The target is a GNAT family acetyltransferase from Bacillota.

Target sequence: MEDNMESIHESKNKFYIGVNEDEPIGLLNYHIEKDNLVIEHVYVTKALRGQELGVKLVERAVTYARENKLKIISNCSYADKVLTENNVYQDVL

Starting minibinder sequence: SPDAITDEMQAAIDVMIMAFYAMSKDEPPETRRRVSRLAEKLMEVESRRELAAVVREVSQVKVRSPRLEAQMQKFLRFMARVLN

Computed backbone of the complex, before any changes:
């Protein structure tokens, strides 16, 4: 089990996977606009697990949005696909 | 194919994209927009020719962060060795 590589950390306006925020292997950048969490970018190093780590980053953003009574707007096609292909995220859309 | 991005090139691309996103927060807004756009271009390269064009753009950017500058120079030195 690779908890550090799969653990998602929070720093200012981002969620990341990696040992520190300056050298992530996966990253989700966002900003808050009124009552919306706006996803700007999701990127995961291509050499690793691909889309599974990206899904975990988006799910972390969903958790954050639920905890803070925010809706999610995605400016990223990957995140938009993850959020719309599964009905479990409808509460934040 | 002889124009294909190698795994080693892709690894360097990934590191550079991550550095642009992770290390540019304290750059001036114009610089932040520029490097974010370069990260997007790097995500879209599908050939060495496309990569070479973006590498030239990266070489023209000046950043204030010593950490980001170091990553950029490392990227540029590597690409100079592997691209024509």
């Amino acid at each position: 089990m690779e908890d550090n590589m799969e653990s998602i950390h929070e720093s200012k306006n981002k969620f990341y996977i990696g040992v520190n925020e300056d050298e992530p292997i996966g990253l989700l950048n966002y900003h808050i606009e009124k009552d919306n969490l706006v996803i700007e970018h999701v990127y995961v190093t291509k050499a690793l697990r691909g889309q599974e780590l990206g899904v975990k980053l988006v799910e972390r953003a969903v958790t954050y949005a639920r905890e803070n009574k925010l809706k999610i707007i995605s400016n990223c096609s990957y995140a938009d696909k993850v959020l719309t292909e599964n009905n479990v995220y409808q509460d934040v859309l | 194919s002889p124009d294909a991005i190698t795994d080693e090139m892709q690894a360097a691309i990934d590191v550079m994209i991550m550095a642009f996103y992770a290390m540019s927060k304290d750059e001036p807004p114009e610089t932040r927009r520029r490097v974010s756009r370069l990260a997007e271009k790097l995500m879209e390269v599908e050939s060495r020719r496309e990569l070479a064009a973006v590498v030239r753009e990266v070489s023209q950017v000046k950043v204030r962060s010593p950490r980001l500058e170091a990553q950029m120079q490392k990227f540029l030195r590597f690409m100079a060795r592997v691209l024509n």

All structures and binding outcomes here are computed predictions, with no experimental measurements behind them.

## Mutant 1: M18V

M18V, in binder helix 1, was predicted to destabilize the complex, so the starting design remained the reference. Valine is shorter and less flexible than methionine, but neither design had a reliable placement on the target, so contacts could not explain the loss.

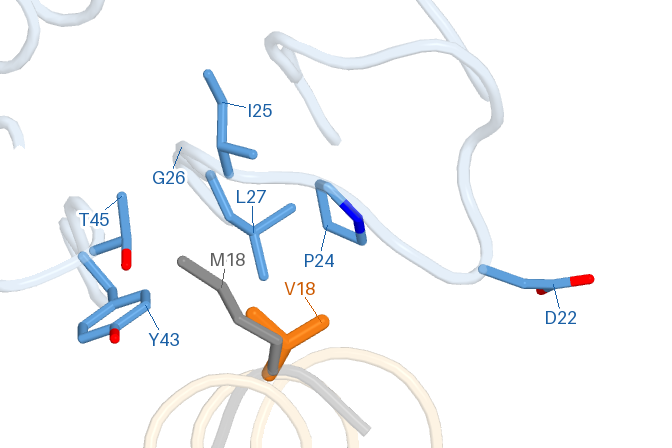
M18V, with the old side chain in gray, the new one in orange, and target residues including P24, L27 and Y43 in blue. Throughout, dashed lines are the polar contacts of just the one model drawn; some don't hold up in repeat predictions, and the text doesn't count them.

## Mutant 2: I17Y

Carrying I17Y, the design was probably a weaker binder than the reference. The change put a large aromatic ring on helix 1, and the binding mode stayed unresolved.

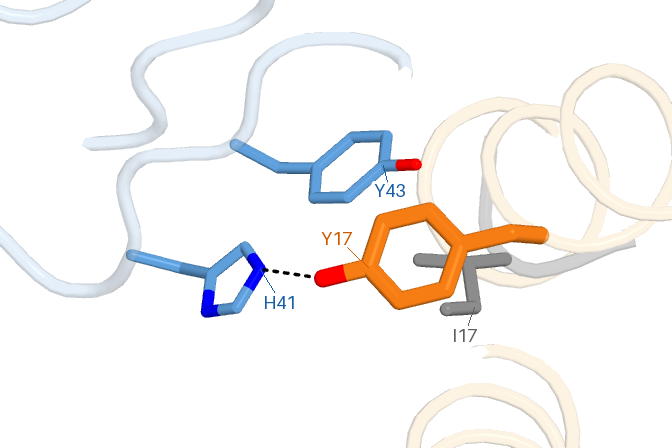
I17Y, with target H41 and Y43.

## Mutant 3: D14W and R67E

The D14W, R67E mutant was expected to bind more weakly than the reference. It traded an acid for a bulky ring on helix 1 and reversed a charge on helix 4, without settling into a dependable position.

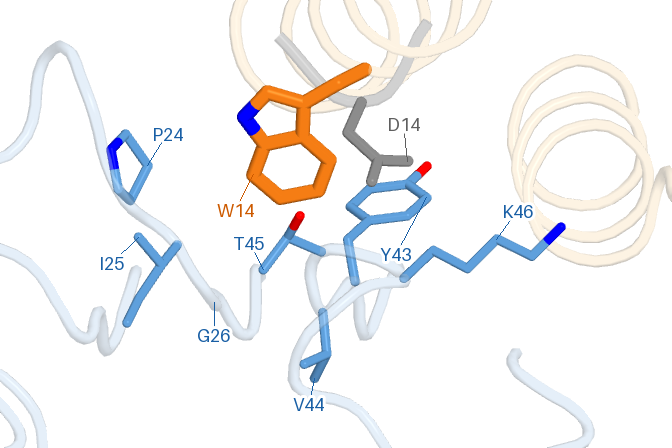
D14W, with target residues including Y43, T45 and K46.

## Mutant 4: D14Y and S36Y

With D14Y and S36Y, predicted recognition of the target was poorer than in the reference. Tyrosines replaced small polar side chains on helices 1 and 2, but their contacts remained uncertain.

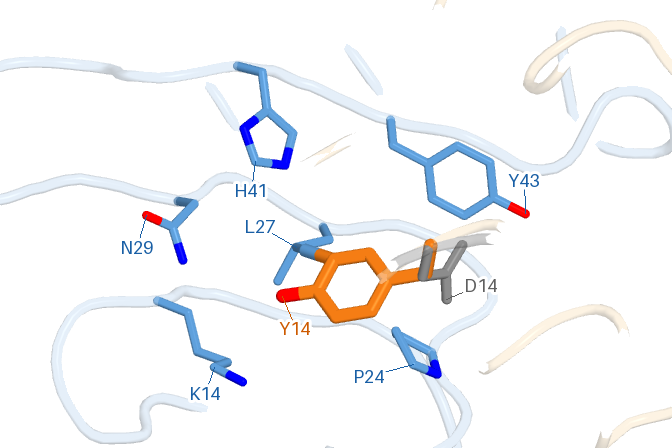
D14Y, with the old binder laid onto the new pose and target residues including P24, L27 and Y43.

## Mutant 5: Y21N and A22I

Y21N with A22I presumably made the binder inferior to the reference. Helix 1 lost a ring and gained a branched side chain next door; no trustworthy model showed which mattered.

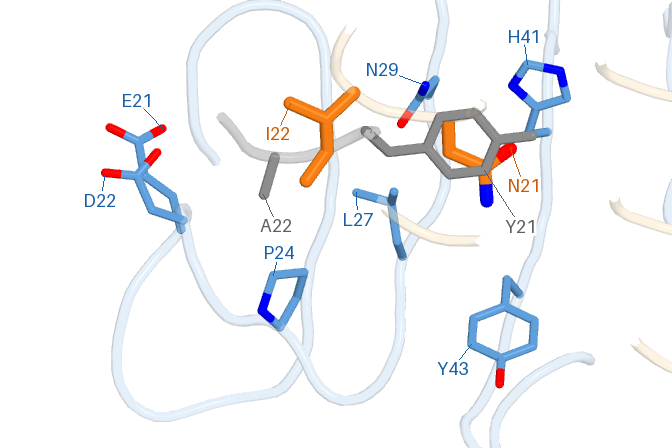
Y21N and A22I, with target residues including L27, N29 and H41.

## Mutant 6: Y21Q and E40L

Y21Q with E40L was computed to destabilize the complex. An amide replaced the same ring, and helix 2 exchanged an acid for a hydrophobic residue. The interface was again undefined.

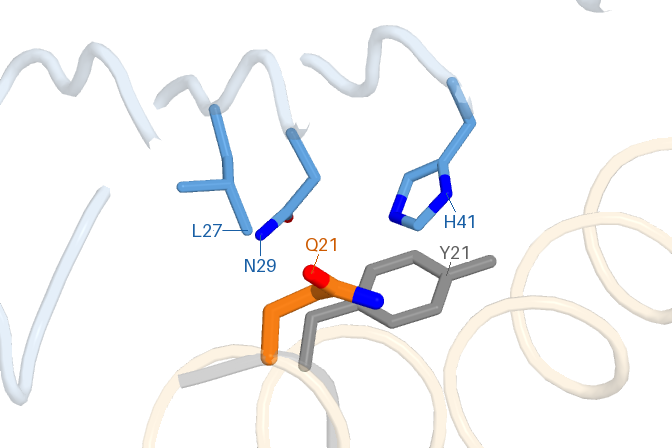
Y21Q, with target L27, N29 and H41.

## Mutant 7: D14M and Y21F

Carrying D14M and Y21F, the binder was probably weaker than the reference. Removing a carboxylate and a hydroxyl made helix 1 more hydrophobic without producing a convincing docking arrangement.

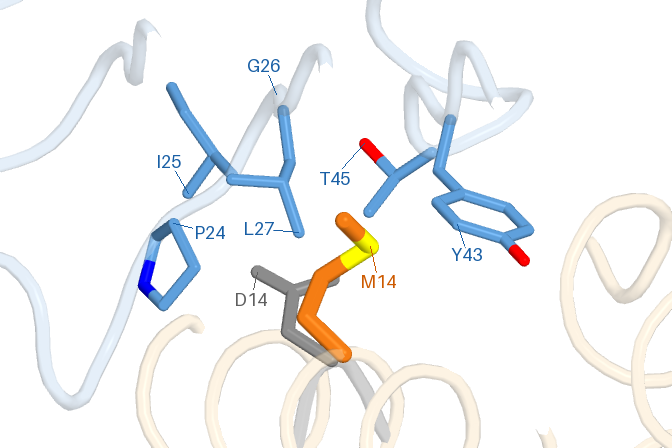
D14M, with the old binder laid onto the new pose and target residues including Y43 and T45.

## Mutant 8: E40D and M43W

The E40D, M43W mutant was expected to show weaker binding than the reference. Helix 2 received a shorter acid and a bulkier hydrophobic side chain, and how it met the target remained unclear.

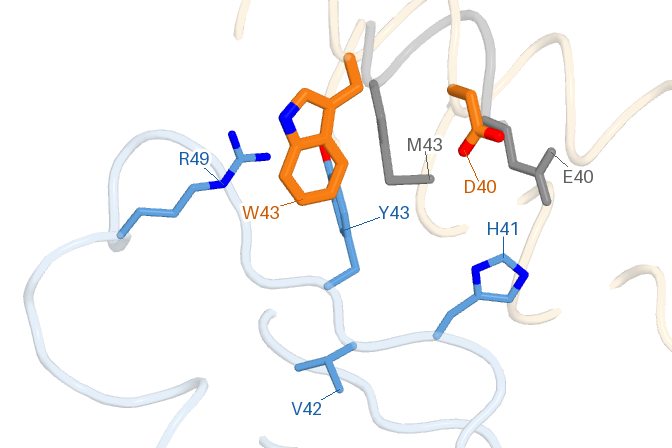
M43W and E40D, with target H41, V42, Y43 and R49.

## Mutant 9: M18F and A22Y

With M18F and A22Y, predicted recognition was about equal to that of the reference. The added rings on helix 1 brought no clear binding mode and were not carried forward.

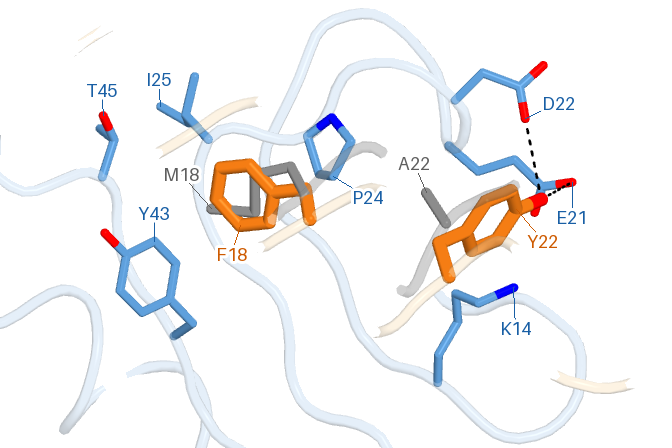
M18F and A22Y, with target residues including K14, P24 and Y43.

## Mutant 10: D14P and M18R

D14P with M18R presumably made the binder inferior to the reference, which was still the starting design. Proline can disrupt a helix, and arginine put a charge at a hydrophobic position, but the model was too uncertain to support either explanation.

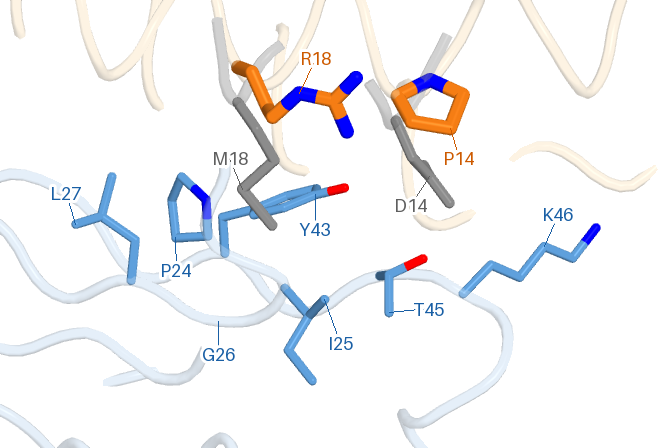
M18R and D14P, with target residues including P24, Y43 and T45.

## Mutant 11: M23Y and S36V

M23Y with S36V was predicted to stabilize the complex greatly, and this mutant became the reference. The binder now had a defined position on the target. Its Y23, on helix 1, grazed target K14, E21 and D22, while its V36, on helix 2, brushed target H41.

Tyrosine may suit that charged patch because it offers a hydroxyl, and valine may give the histidine ring a better nonpolar partner than serine. Such light contacts did not fully explain so large a gain, however, and neither change was tested alone.

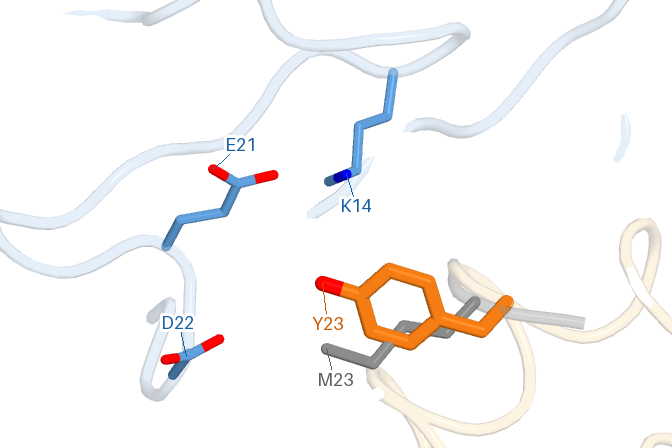
M23Y, with the old binder laid onto the new pose and target K14, E21 and D22.

## Mutant 12: M18L

Carrying M18L, the binder was probably weaker than the new reference. Binder M18 had lain across target P24, I25, G26, L27 and Y43. Leucine kept all of these except L27, suggesting that its shorter, branched side chain could not span the patch. A new hydrogen bond from binder K25 to the backbone of target Y30 apparently did not compensate.

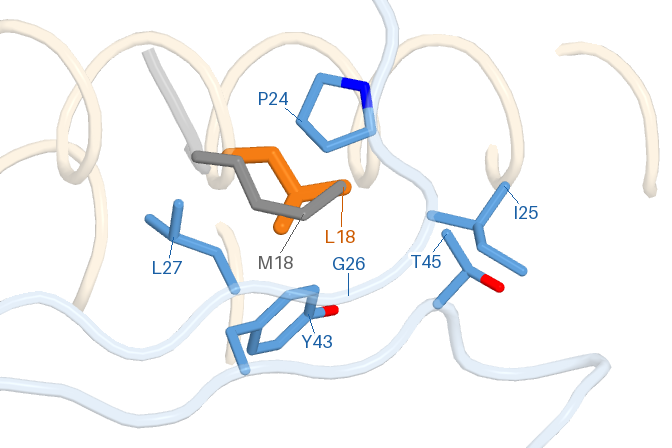
M18L, with target residues including P24, L27 and Y43.

## Mutant 13: M18L and Q71R

The M18L, Q71R mutant was expected to bind more weakly than the reference. On binder helix 4, R71 preserved the glutamine's hydrogen bond to the backbone of target D22 and added a salt bridge with target E23. Binder K25 again bonded to the target Y30 backbone.

However, L18 again missed target L27, and binder A22 lost its packing against target K14 and L27. The lost packing seemingly outweighed the polar gains, although Q71R was never assessed alone.

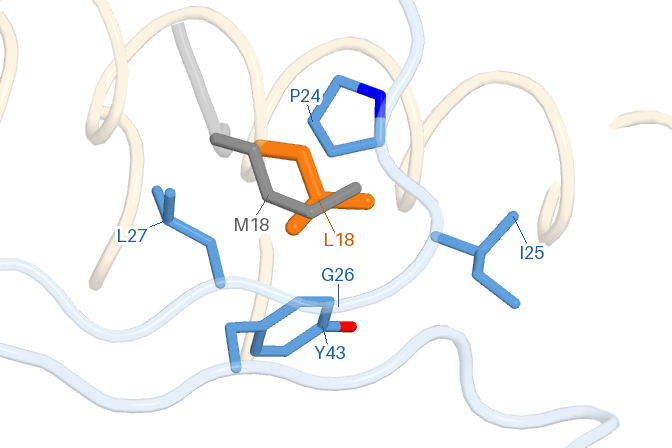
M18L, with target P24, I25, G26, L27 and Y43.

## Mutant 14: K25L

With K25L, predicted recognition of the target improved, and the change joined the reference. Near the end of binder helix 1, the lysine had only skimmed target Y30 and H31. Leucine made similarly light contact there and also reached target N13 and N29. A compact, uncharged side chain may be easier to accommodate beside this strand, though the contacts were too slight to establish that.

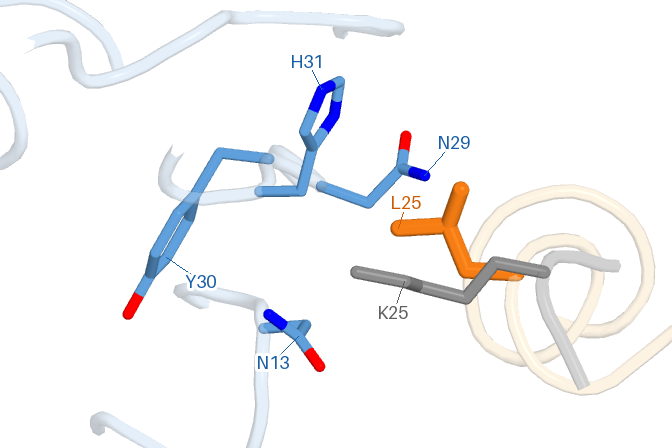
K25L, with target N13, N29, Y30 and H31.

## Mutant 15: D14W and M43V

D14W with M43V presumably made the binder far inferior to the reference. Binder D14 had nestled against target Y43 and T45, hydrogen bonding to both and to the backbone of target K46. Binder M43, on helix 2, had also rested against target Y43.

The mutant could no longer be placed reliably. Tryptophan cannot accept hydrogen bonds as a carboxylate does, and valine lacks methionine's reach, so either change could have undermined the interface around target Y43.

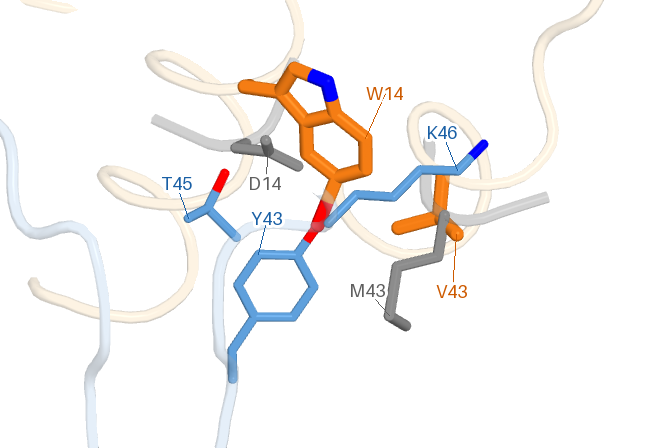
D14W and M43V, with target Y43, T45 and K46.

## Mutant 16: V15Q and A22G

V15Q with A22G was computed to stabilize the complex, and both helix 1 changes entered the reference. Binder Q15 retained the valine's contact with target E23 and added a hydrogen bond to the backbone of target P24. Binder G22 gave up the alanine's packing against target K14 and L27, but its backbone formed a hydrogen bond to that lysine.

Binder Y23 also now leaned against target E21 and hydrogen bonded to it. Removing the methyl group may have let the helix sit closer while glutamine supplied a polar partner, but their contributions could not be separated.

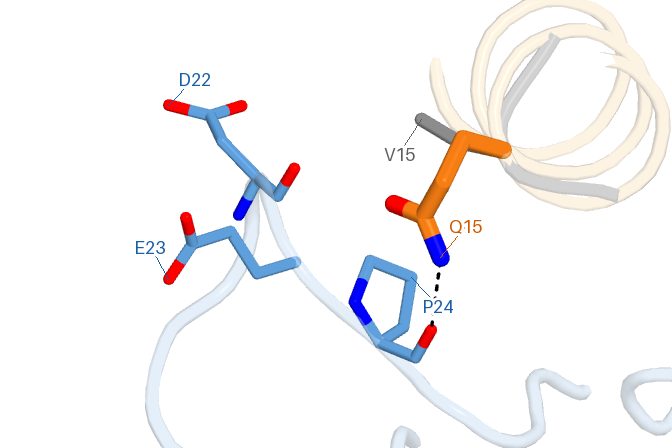
V15Q, with target D22, E23 and P24.

## Mutant 17: M18V and D26Q

Carrying M18V and D26Q, the binder was probably far weaker than the reference. Binder V18 still met target P24, L27 and Y43 but no longer reached I25 or G26. Binder D26 had formed a salt bridge with target K12, which the neutral glutamine only grazed, and binder Q71 lost its bond to the target D22 backbone.

Binder Y21 and L25 gained packing with target L27 and Y30, respectively, and binder S24 hydrogen bonded to target N29, evidently without making up the difference. M18V had also fared worse in the starting design, but its share of this larger loss was unknown.

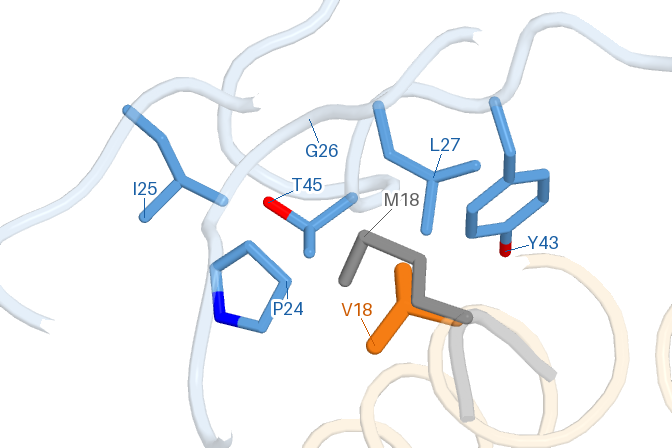
M18V, with target residues including I25, G26 and L27.

## Mutant 18: Y21N and V36I

The Y21N, V36I mutant was expected to show weaker binding than the reference. Binder N21 kept its backbone hydrogen bond to target N29 and its contact with target H41, but lost the tyrosine's packing against target Y43. Binder I36 met target H41 as valine had. The missing aromatic contact was thus the likelier cause, although a cost from the larger isoleucine could not be excluded.

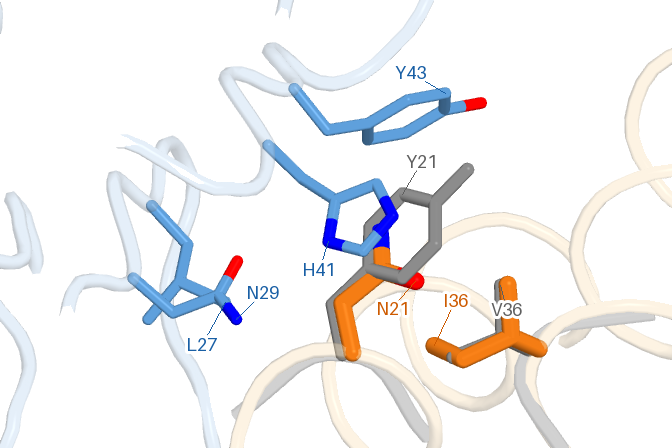
Y21N and V36I, with target L27, N29, H41 and Y43.

## Mutant 19: Y21R and Q71S

Y21R with Q71S presumably made the binder inferior to the reference. Like asparagine, arginine held on to target N29 and H41 but not Y43. Binder S71, probably too short to reach the target D22 backbone, made no lasting contact. Target H41 also gained binder M43 as a partner while losing binder V36. Either change could have contributed to the decline.

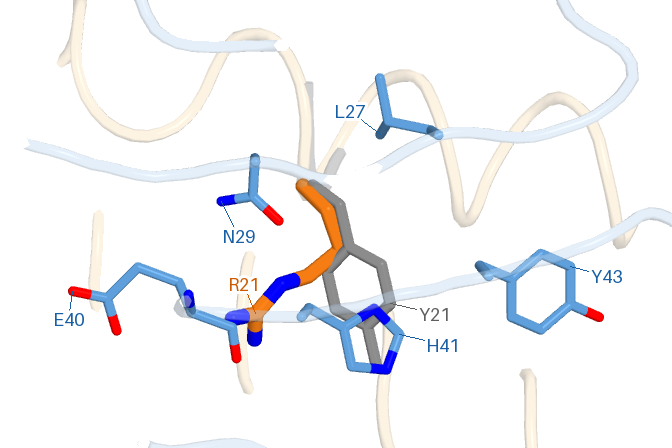
Y21R, with target residues including N29, H41 and Y43.

## The best design

Mutant 16 was the best overall, combining V15Q, A22G, M23Y, K25L and S36V. It was predicted to bind far better than the starting design, with a confidently modelled interface.

Final sequence: SPDAITDEMQAAIDQMIMAFYGYSLDEPPETRRRVVRLAEKLMEVESRRELAAVVREVSQVKVRSPRLEAQMQKFLRFMARVLN

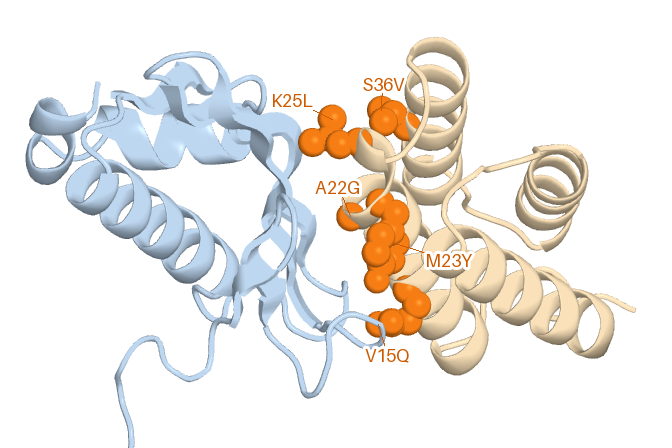
The whole final complex, with the target in pale blue, the binder in pale orange and the side chains that differ from the start as orange spheres.

## What the predictions favor

The predictions favored a binder whose helix 1 lay across the target's strands, surrounding target Y43 with binder I17, M18 and Y21, backed by M43 from helix 2. Position 18 was best served by a long, flexible hydrophobic side chain spanning target P24 to L27, and position 21 by a tyrosine reaching target H41 and Y43. Modest nonpolar residues flanked this core, with binder V36 against target H41 and binder L25 against target N13.

Around the core, the models favored polar partners for the target's loops. Binder D14 bonded to target Y43, T45 and the K46 backbone, and binder D26 paired with target K12. Binder Q15, Y23, R67 and Q71 engaged the acidic target loop from E21 to P24, while the backbone of binder G22 met target K14.

The predictions argued against shorter, branched residues at binder position 18, tyrosine at 17 and lysine at 25. Mutants that replaced binder D14, Y21, D26 or M43 also consistently fared worse, although each carried a second change. New contacts at the rim were not predicted to rescue any mutant that gave up central packing.